# Sequence changes in a minibinder against a Fusarium metallo-beta-lactamase domain

The target is a metallo-beta-lactamase domain-containing protein from Fusarium oxysporum. All structures and outcomes here are computed: plausible predictions, but unverified by experiment.

Target: MCYKLGPPDPASVDKAPKDTYFTCRKLTKNLFYITEDDKWGENPFIYVRLYASTVVLIDTGCGGPHNSSDADFTSLRHFIEEYSVADNDSQPLNPGGAKNYTVICTHCHYDHIGGIMHFTESSTTSVVASSYDKDFIAGPDRLPTSSLCRFVGMNTPKYSVTVWAEDGQSITDSAGNDLGLVLYHAPGHTPDQLAIWDAQERFIFVGDTVYEHAPILFHPGPPNA

Starting binder: VPGAIPLSEFIRQLRRRGLHRSIRPILRLLRRVRRENPGVVTLEMAVEGTKQFVEVPLSEVPN

Predicted structure:
Amino acid sequence: MCYKLGPPDPASVDKAPKDTYFTCRKLTKNLFYITEDDKWGENPFIYVRLYASTVVLIDTGCGGPHNSSDADFTSLRHFIEEYSVADNDSQPLNPGGAKNYTVICTHCHYDHIGGIMHFTESSTTSVVASSYDKDFIAGPDRLPTSSLCRFVGMNTPKYSVTVWAEDGQSITDSAGNDLGLVLYHAPGHTPDQLAIWDAQERFIFVGDTVYEHAPILFHPGPPNA
Amino acid sequence: VPGAIPLSEFIRQLRRRGLHRSIRPILRLLRRVRRENPGVVTLEMAVEGTKQFVEVPLSEVPN
């Protein structure tokens, strides 16, 4: 008869994260990034900037579940509100959804807007996009093509832009608090591409500024930038 | 930021890949930030389909 000595191994019962398609890493006390393990292999980054009363999201990923075999897939919003993040003292980034959201879309491709509807369910959510070419996003029948959702087999998210950001604009949260963020029009990859300067973190988020191959017929041609 | 590369290495990588057309818009953006924000910034970019962090002493950005 085999015998065992000692108590159960405490390390084997550690608080492992629940199975999700998201990982989260800390960059600073108030800045995190989430990587999505999406089915297209885009692996988009979502940046989460924490303020006292607001969470700023820079993009929203693909919005899973894109691998339809996982019926209990955790949404990005649910991950942010409920999952313990080791780099955040094992606390969720926005526990219980207590803070309002400001979503900045660096551009409207499917791997950046895919999760947006989970946040716009709340009427207090602001959605920020570039004013450079509003029709690219908001024109009748434009978004399914502009986002590439039509071509990758993704349902096009339905949402409205609440803040059309001008070039060099400073933005506030929905309550009017200054976020210390300056948005720049950066058309090139797409007409609606934004870059974001975070003065307090000293970060510049440029998204997909490096040239990517995309079907010519889905772009308004080479950008002026 | 862990894993950040220097600006000079980033520019070299872009040139090696034939992505030199992306260099001028990036430098223009960095010059806009530098005008009122001297010092060092972290730039987030995609390289080879992988997100990259670049450490940029803004004084090193060409005029």

The 63-residue binder pairs its first strand with the target's backbone from Arg202 to Val206. Its second helix lies against the target's Tyr184, Ala195, Trp197 and Ile204, and its second strand against the target's Leu27, Tyr33, Phe45 and Phe203. Each variant is compared with the parent sequence, the best design so far.

## 1. N37K/F53L

Binder Asn37, in a loop, touches the target's Trp197 and Arg202; Phe53, in strand 2, packs against its Leu27, Tyr33 and Phe203. Were the binder to take on N37K/F53L, the predicted result would be weaker binding.

The pose shifts, Lys37 lies near the target's like-charged Arg202, and Leu53 only grazes the hydrophobic patch. Repulsion, lost packing or both may be responsible.

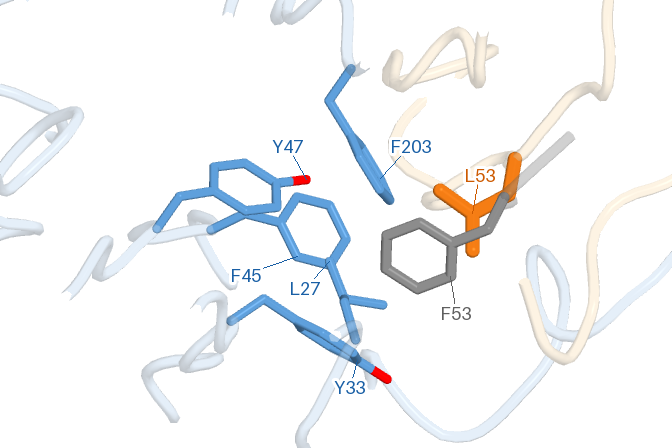
F53L (old side chain gray, new orange) beside target Leu27, Tyr33 and Phe203 (blue). Throughout, dashed lines are the polar contacts of just the one model drawn; the text follows the consensus of the predictions, so the two can differ.

## 2. L29M/R32M

In binder helix 2, Leu29 packs against the target's Tyr184, Ala195 and Ile204, and Arg32 forms a salt bridge with its Asp167. One would expect L29M/R32M to bind more weakly than the parent sequence.

Met29 keeps leucine's partners, but neutral Met32 loses the bridge. That loss may matter, although binder Arg28 now reaches Asp167.

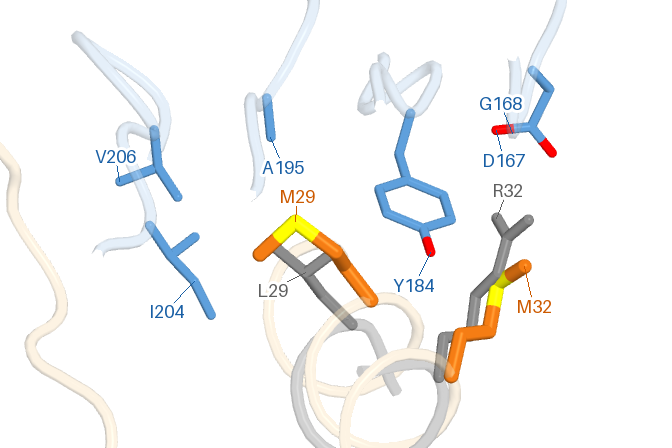
L29M/R32M near target Asp167, Tyr184 and Ile204.

## 3. L29Y/L43Y

Binder Leu29 and Leu43 (strand 1) both touch the target's Ile204. After L29Y/L43Y, the binder is predicted to hold on far more loosely than the parent sequence.

No reliable placement emerges. The bulky rings may crowd this shared surface, but there are no contacts to confirm it.

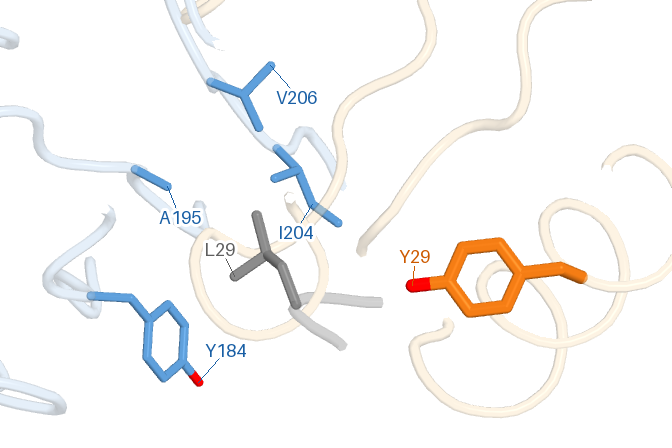
L29Y overlaid on the parent pose, near target Tyr184, Ala195 and Ile204.

## 4. L14M/L19E

Binder Leu14 (helix 1) and Leu19 (helix 2) skim the target's Val210. L14M/L19E versus the parent sequence is roughly a tie in predicted binding.

Met14 settles against Val210, while Glu19 stays marginal. Both positions seem peripheral in this pose.

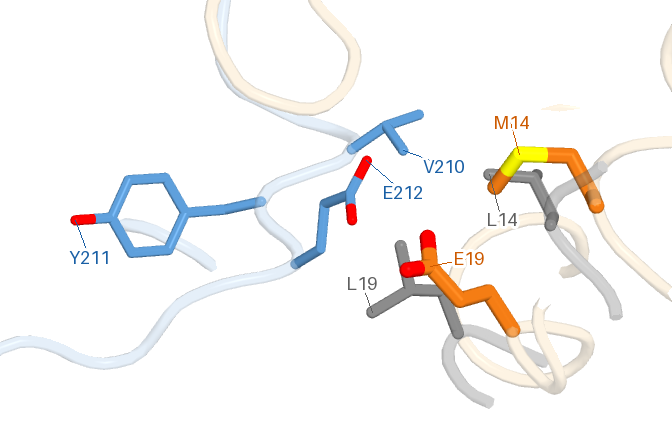
L14M/L19E near target Val210, Tyr211 and Glu212.

## 5. S22W/T42W

Binder Ser22, in helix 2, touches the target's Val210 and hydrogen-bonds to its Tyr211 backbone; Thr42 pairs with its Arg202 and Ile204. With S22W/T42W, predicted binding would be essentially unchanged.

Trp22 reaches the target's Thr209, Ala214, Ile216 and Phe218, and Trp42 keeps the pairing. The pose shifts, however, and lost packing at binder Leu29 and Leu43 may offset the gains.

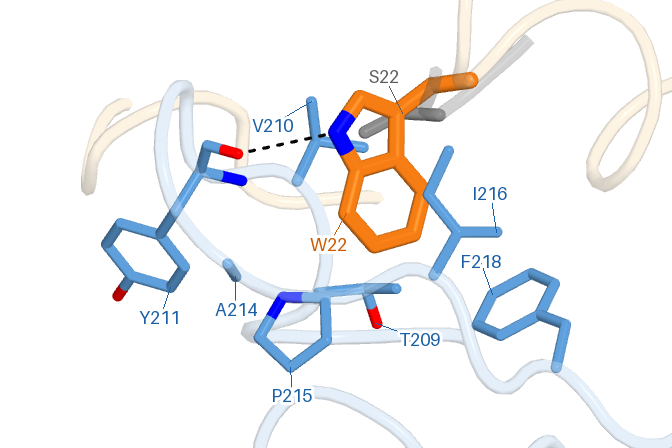
S22W among target Val210, Ile216 and Phe218.

## 6. V41L/E44D

Binder Val41 rests on the target's Trp197 and Arg202. Glu44, in strand 1, hydrogen-bonds to its Tyr47 and pairs with its Ile204 and Val206. One would expect V41L/E44D to bind about as tightly as the parent sequence.

Leu41 adds contact with the target's Ile204; Asp44 keeps the Tyr47 bond but loses the Val206 pairing. These effects may cancel.

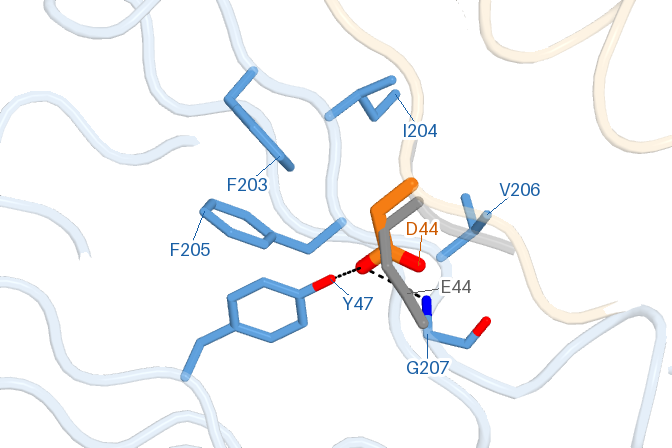
E44D beside target Tyr47, Phe203 and Phe205.

## 7. M45E/K51Y

Binder Met45, in strand 1, covers the target's Val206 and Val210; Lys51, in strand 2, leans on its Phe45. After M45E/K51Y, the modelled hold is far looser than the parent sequence's.

Tyr51 retains its partner, but Glu45 leaves Val206, the pose shifts, and binder Glu44 loses its Val206 pairing. A carboxylate probably suits these nonpolar valines poorly, though tyrosine could also contribute.

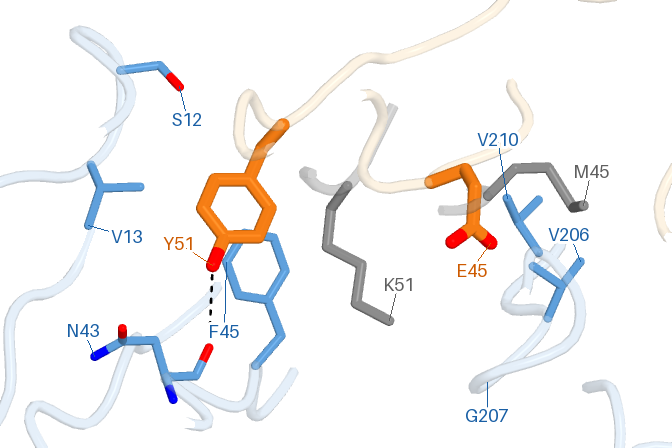
M45E/K51Y near target Phe45, Val206 and Val210.

## 8. S22F/L30F

In binder helix 2, Ser22 contacts the target's Val210 and Tyr211, and Leu30 brushes its Ile204. For S22F/L30F versus the parent sequence, the predicted advantage goes to the parent.

Phe30 packs against Ile204, while Phe22 loses the Val210 contact and Tyr211 hydrogen bond. Trp22 kept both, so their loss may matter more than bulk.

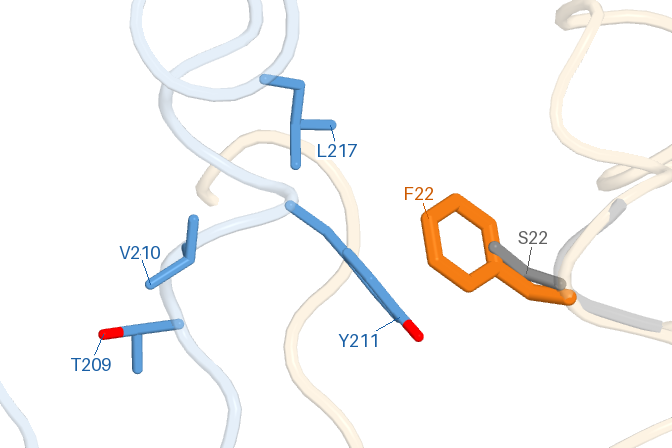
S22F beside target Val210 and Tyr211.

## 9. E44I/K51M

Binder Glu44 lies against the target's Tyr47 and Phe205, and Lys51 against its Phe45. Were the binder to adopt E44I/K51M, predicted binding would improve.

Ile44 gives up the Tyr47 hydrogen bond but keeps the strand pairing and adds the target's Phe203. Met51 spreads across the target's Tyr33, Phe45 and Tyr47. This aromatic face plausibly prefers nonpolar partners, although neither change is isolated. The variant becomes the parent sequence.

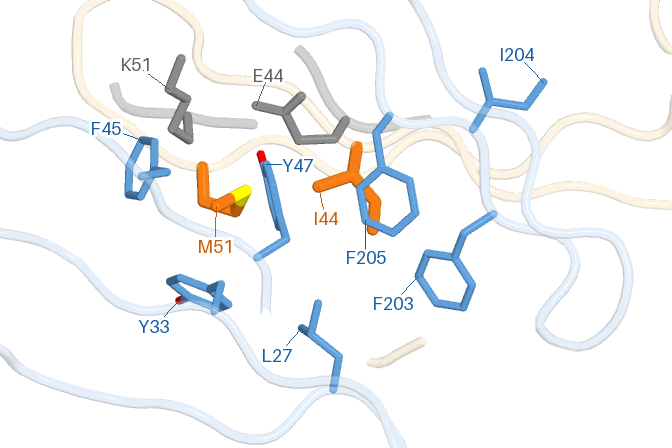
E44I/K51M against target Tyr33, Phe45, Tyr47 and Phe203.

## 10. L7F/G49S

Binder Leu7, in helix 1, has no lasting target contact; Gly49, in the loop between the strands, grazes the target's Phe45. One would expect L7F/G49S to bind more tightly than the parent sequence.

Phe7 also stays clear, but Ser49 hydrogen-bonds to the backbone of the target's Gly6, Gly207 and Val210. Binder strand 1 slides by two residues: Ile44 now pairs with the target's Arg202 and Ile204. The newly anchored loop may explain the gain, though Phe7 could act indirectly. Both changes carry forward into the parent sequence.

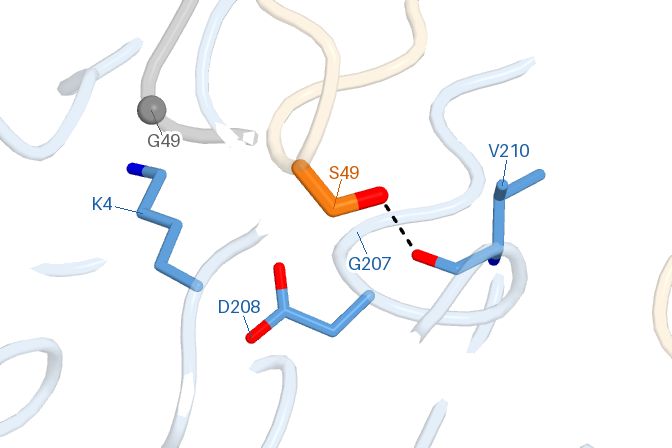
G49S near target Gly207, Asp208 and Val210, with the old binder overlaid on the new pose.

## 11. I44L/S49F

Binder Ile44 packs against the target's Phe203, while Ser49 bonds to its Gly6, Gly207 and Val210. After I44L/S49F, the binder is predicted to grip far more loosely than the parent sequence.

Phe49 loses those bonds and touches the target's Glu42 instead, while Leu44 returns to the earlier strand pairing. The ring probably cannot fit where serine sat.

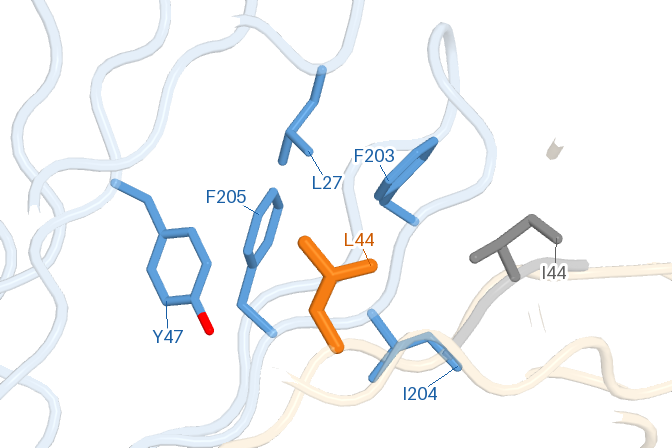
I44L near target Tyr47, Phe203 and Phe205, with the old binder overlaid on the new pose.

## 12. P25L/L29A

In binder helix 2, Pro25 skims the target's Thr209, and Leu29 packs against its Tyr184, Ala195 and Val206. Predicted binding for P25L/L29A versus the parent sequence comes out about even.

Ala29 gives up that packing, while Leu25 settles onto Thr209. Either leucine is dispensable at 29 or the new contacts compensate.

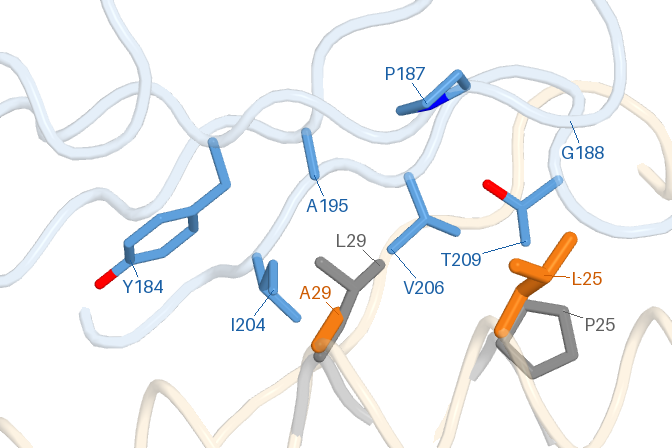
P25L/L29A near target Tyr184, Ala195 and Thr209.

## 13. R32A/I44M

Binder Arg32 bridges to the target's Asp167, and Ile44 pairs with its Arg202 and Ile204. Introducing R32A/I44M would bring a predicted loss of binding.

The bridge disappears and the pose is different, with Met44 in the earlier pairing. Although Met44 reaches the target's Leu27, Tyr47 and Phe205, this apparently cannot make up for the lost bridge or displaced strand.

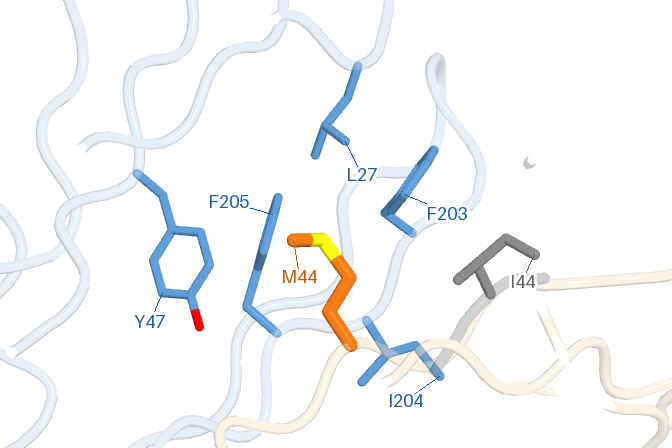
I44M near target Leu27, Tyr47 and Phe205, with the old binder overlaid on the new pose.

## 14. L14V/M51L

Binder Leu14 brushes the target's Val210; Met51 now rests on its Pro7, Asn43 and Phe45. One would expect L14V/M51L to bind about as well as the parent sequence.

Val14 remains marginal, and Leu51 keeps the Pro7 and Phe45 contacts, suggesting that either aliphatic side chain serves at 51.

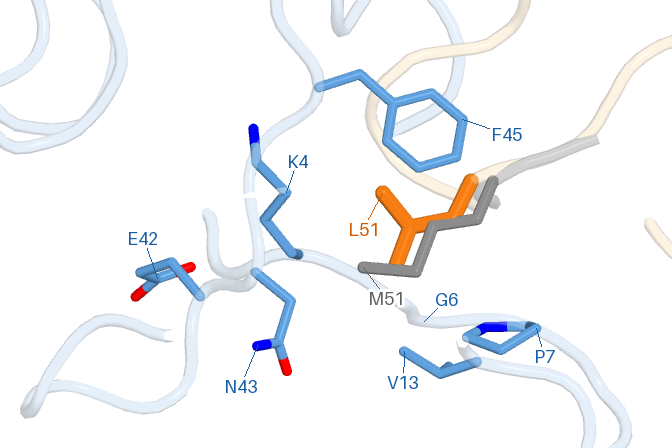
M51L beside target Pro7, Asn43 and Phe45.

## 15. R17V/E48R

Binder Arg17, in helix 1, grazes the target's Leu5 to Pro8. Glu48, in the loop, forms a salt bridge with its Lys4 and bonds to its Phe45 and Gly207 backbone, despite lying near its acidic Asp59 and Asp208. After R17V/E48R, the predicted hold is looser than the parent sequence's.

The pose shifts, Val17 makes no lasting contact, and Arg48 merely brushes the target's Glu212. Losing glutamate's network is the likelier cause.

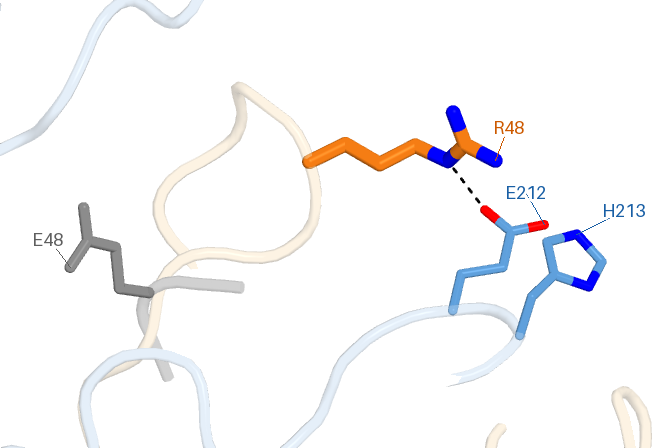
E48R near target Glu212 and His213, with the old binder overlaid on the new pose.

## What the target wants from a binder

The best design is variant 10, carrying L7F/E44I/G49S/K51M. It has a confidently modelled interface and is predicted to bind far better than the start.

Final binder: VPGAIPFSEFIRQLRRRGLHRSIRPILRLLRRVRRENPGVVTLIMAVESTMQFVEVPLSEVPN

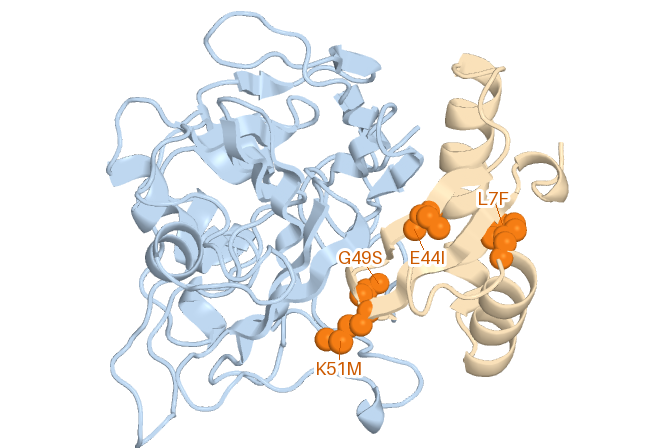
The final complex, with the target pale blue, the binder pale orange and changed side chains as orange spheres.

The predictions favor a binder strand paired, through positions 44 and 46, with the target's Arg202 to Val206. They favor nonpolar side chains on either side of it: Ile44, Met or Leu51 and Phe53 toward the target's aromatic face, and Ile26, Met45 and Val47 toward its Val206 and Val210.

The favored polar anchors are binder Glu48 at the target's Lys4, a small hydrogen-bonding Ser49 by its Gly207, Ser22 at its Tyr211 backbone, and Arg32 at its Asp167. Binder position 14 appears tolerant.

The predictions argue against tyrosines at both 29 and 43, an acid at 45, a large ring at 49, positive charge at 37 or 48, and removing Arg32. Since the changes come in pairs, these single-position preferences remain inferences.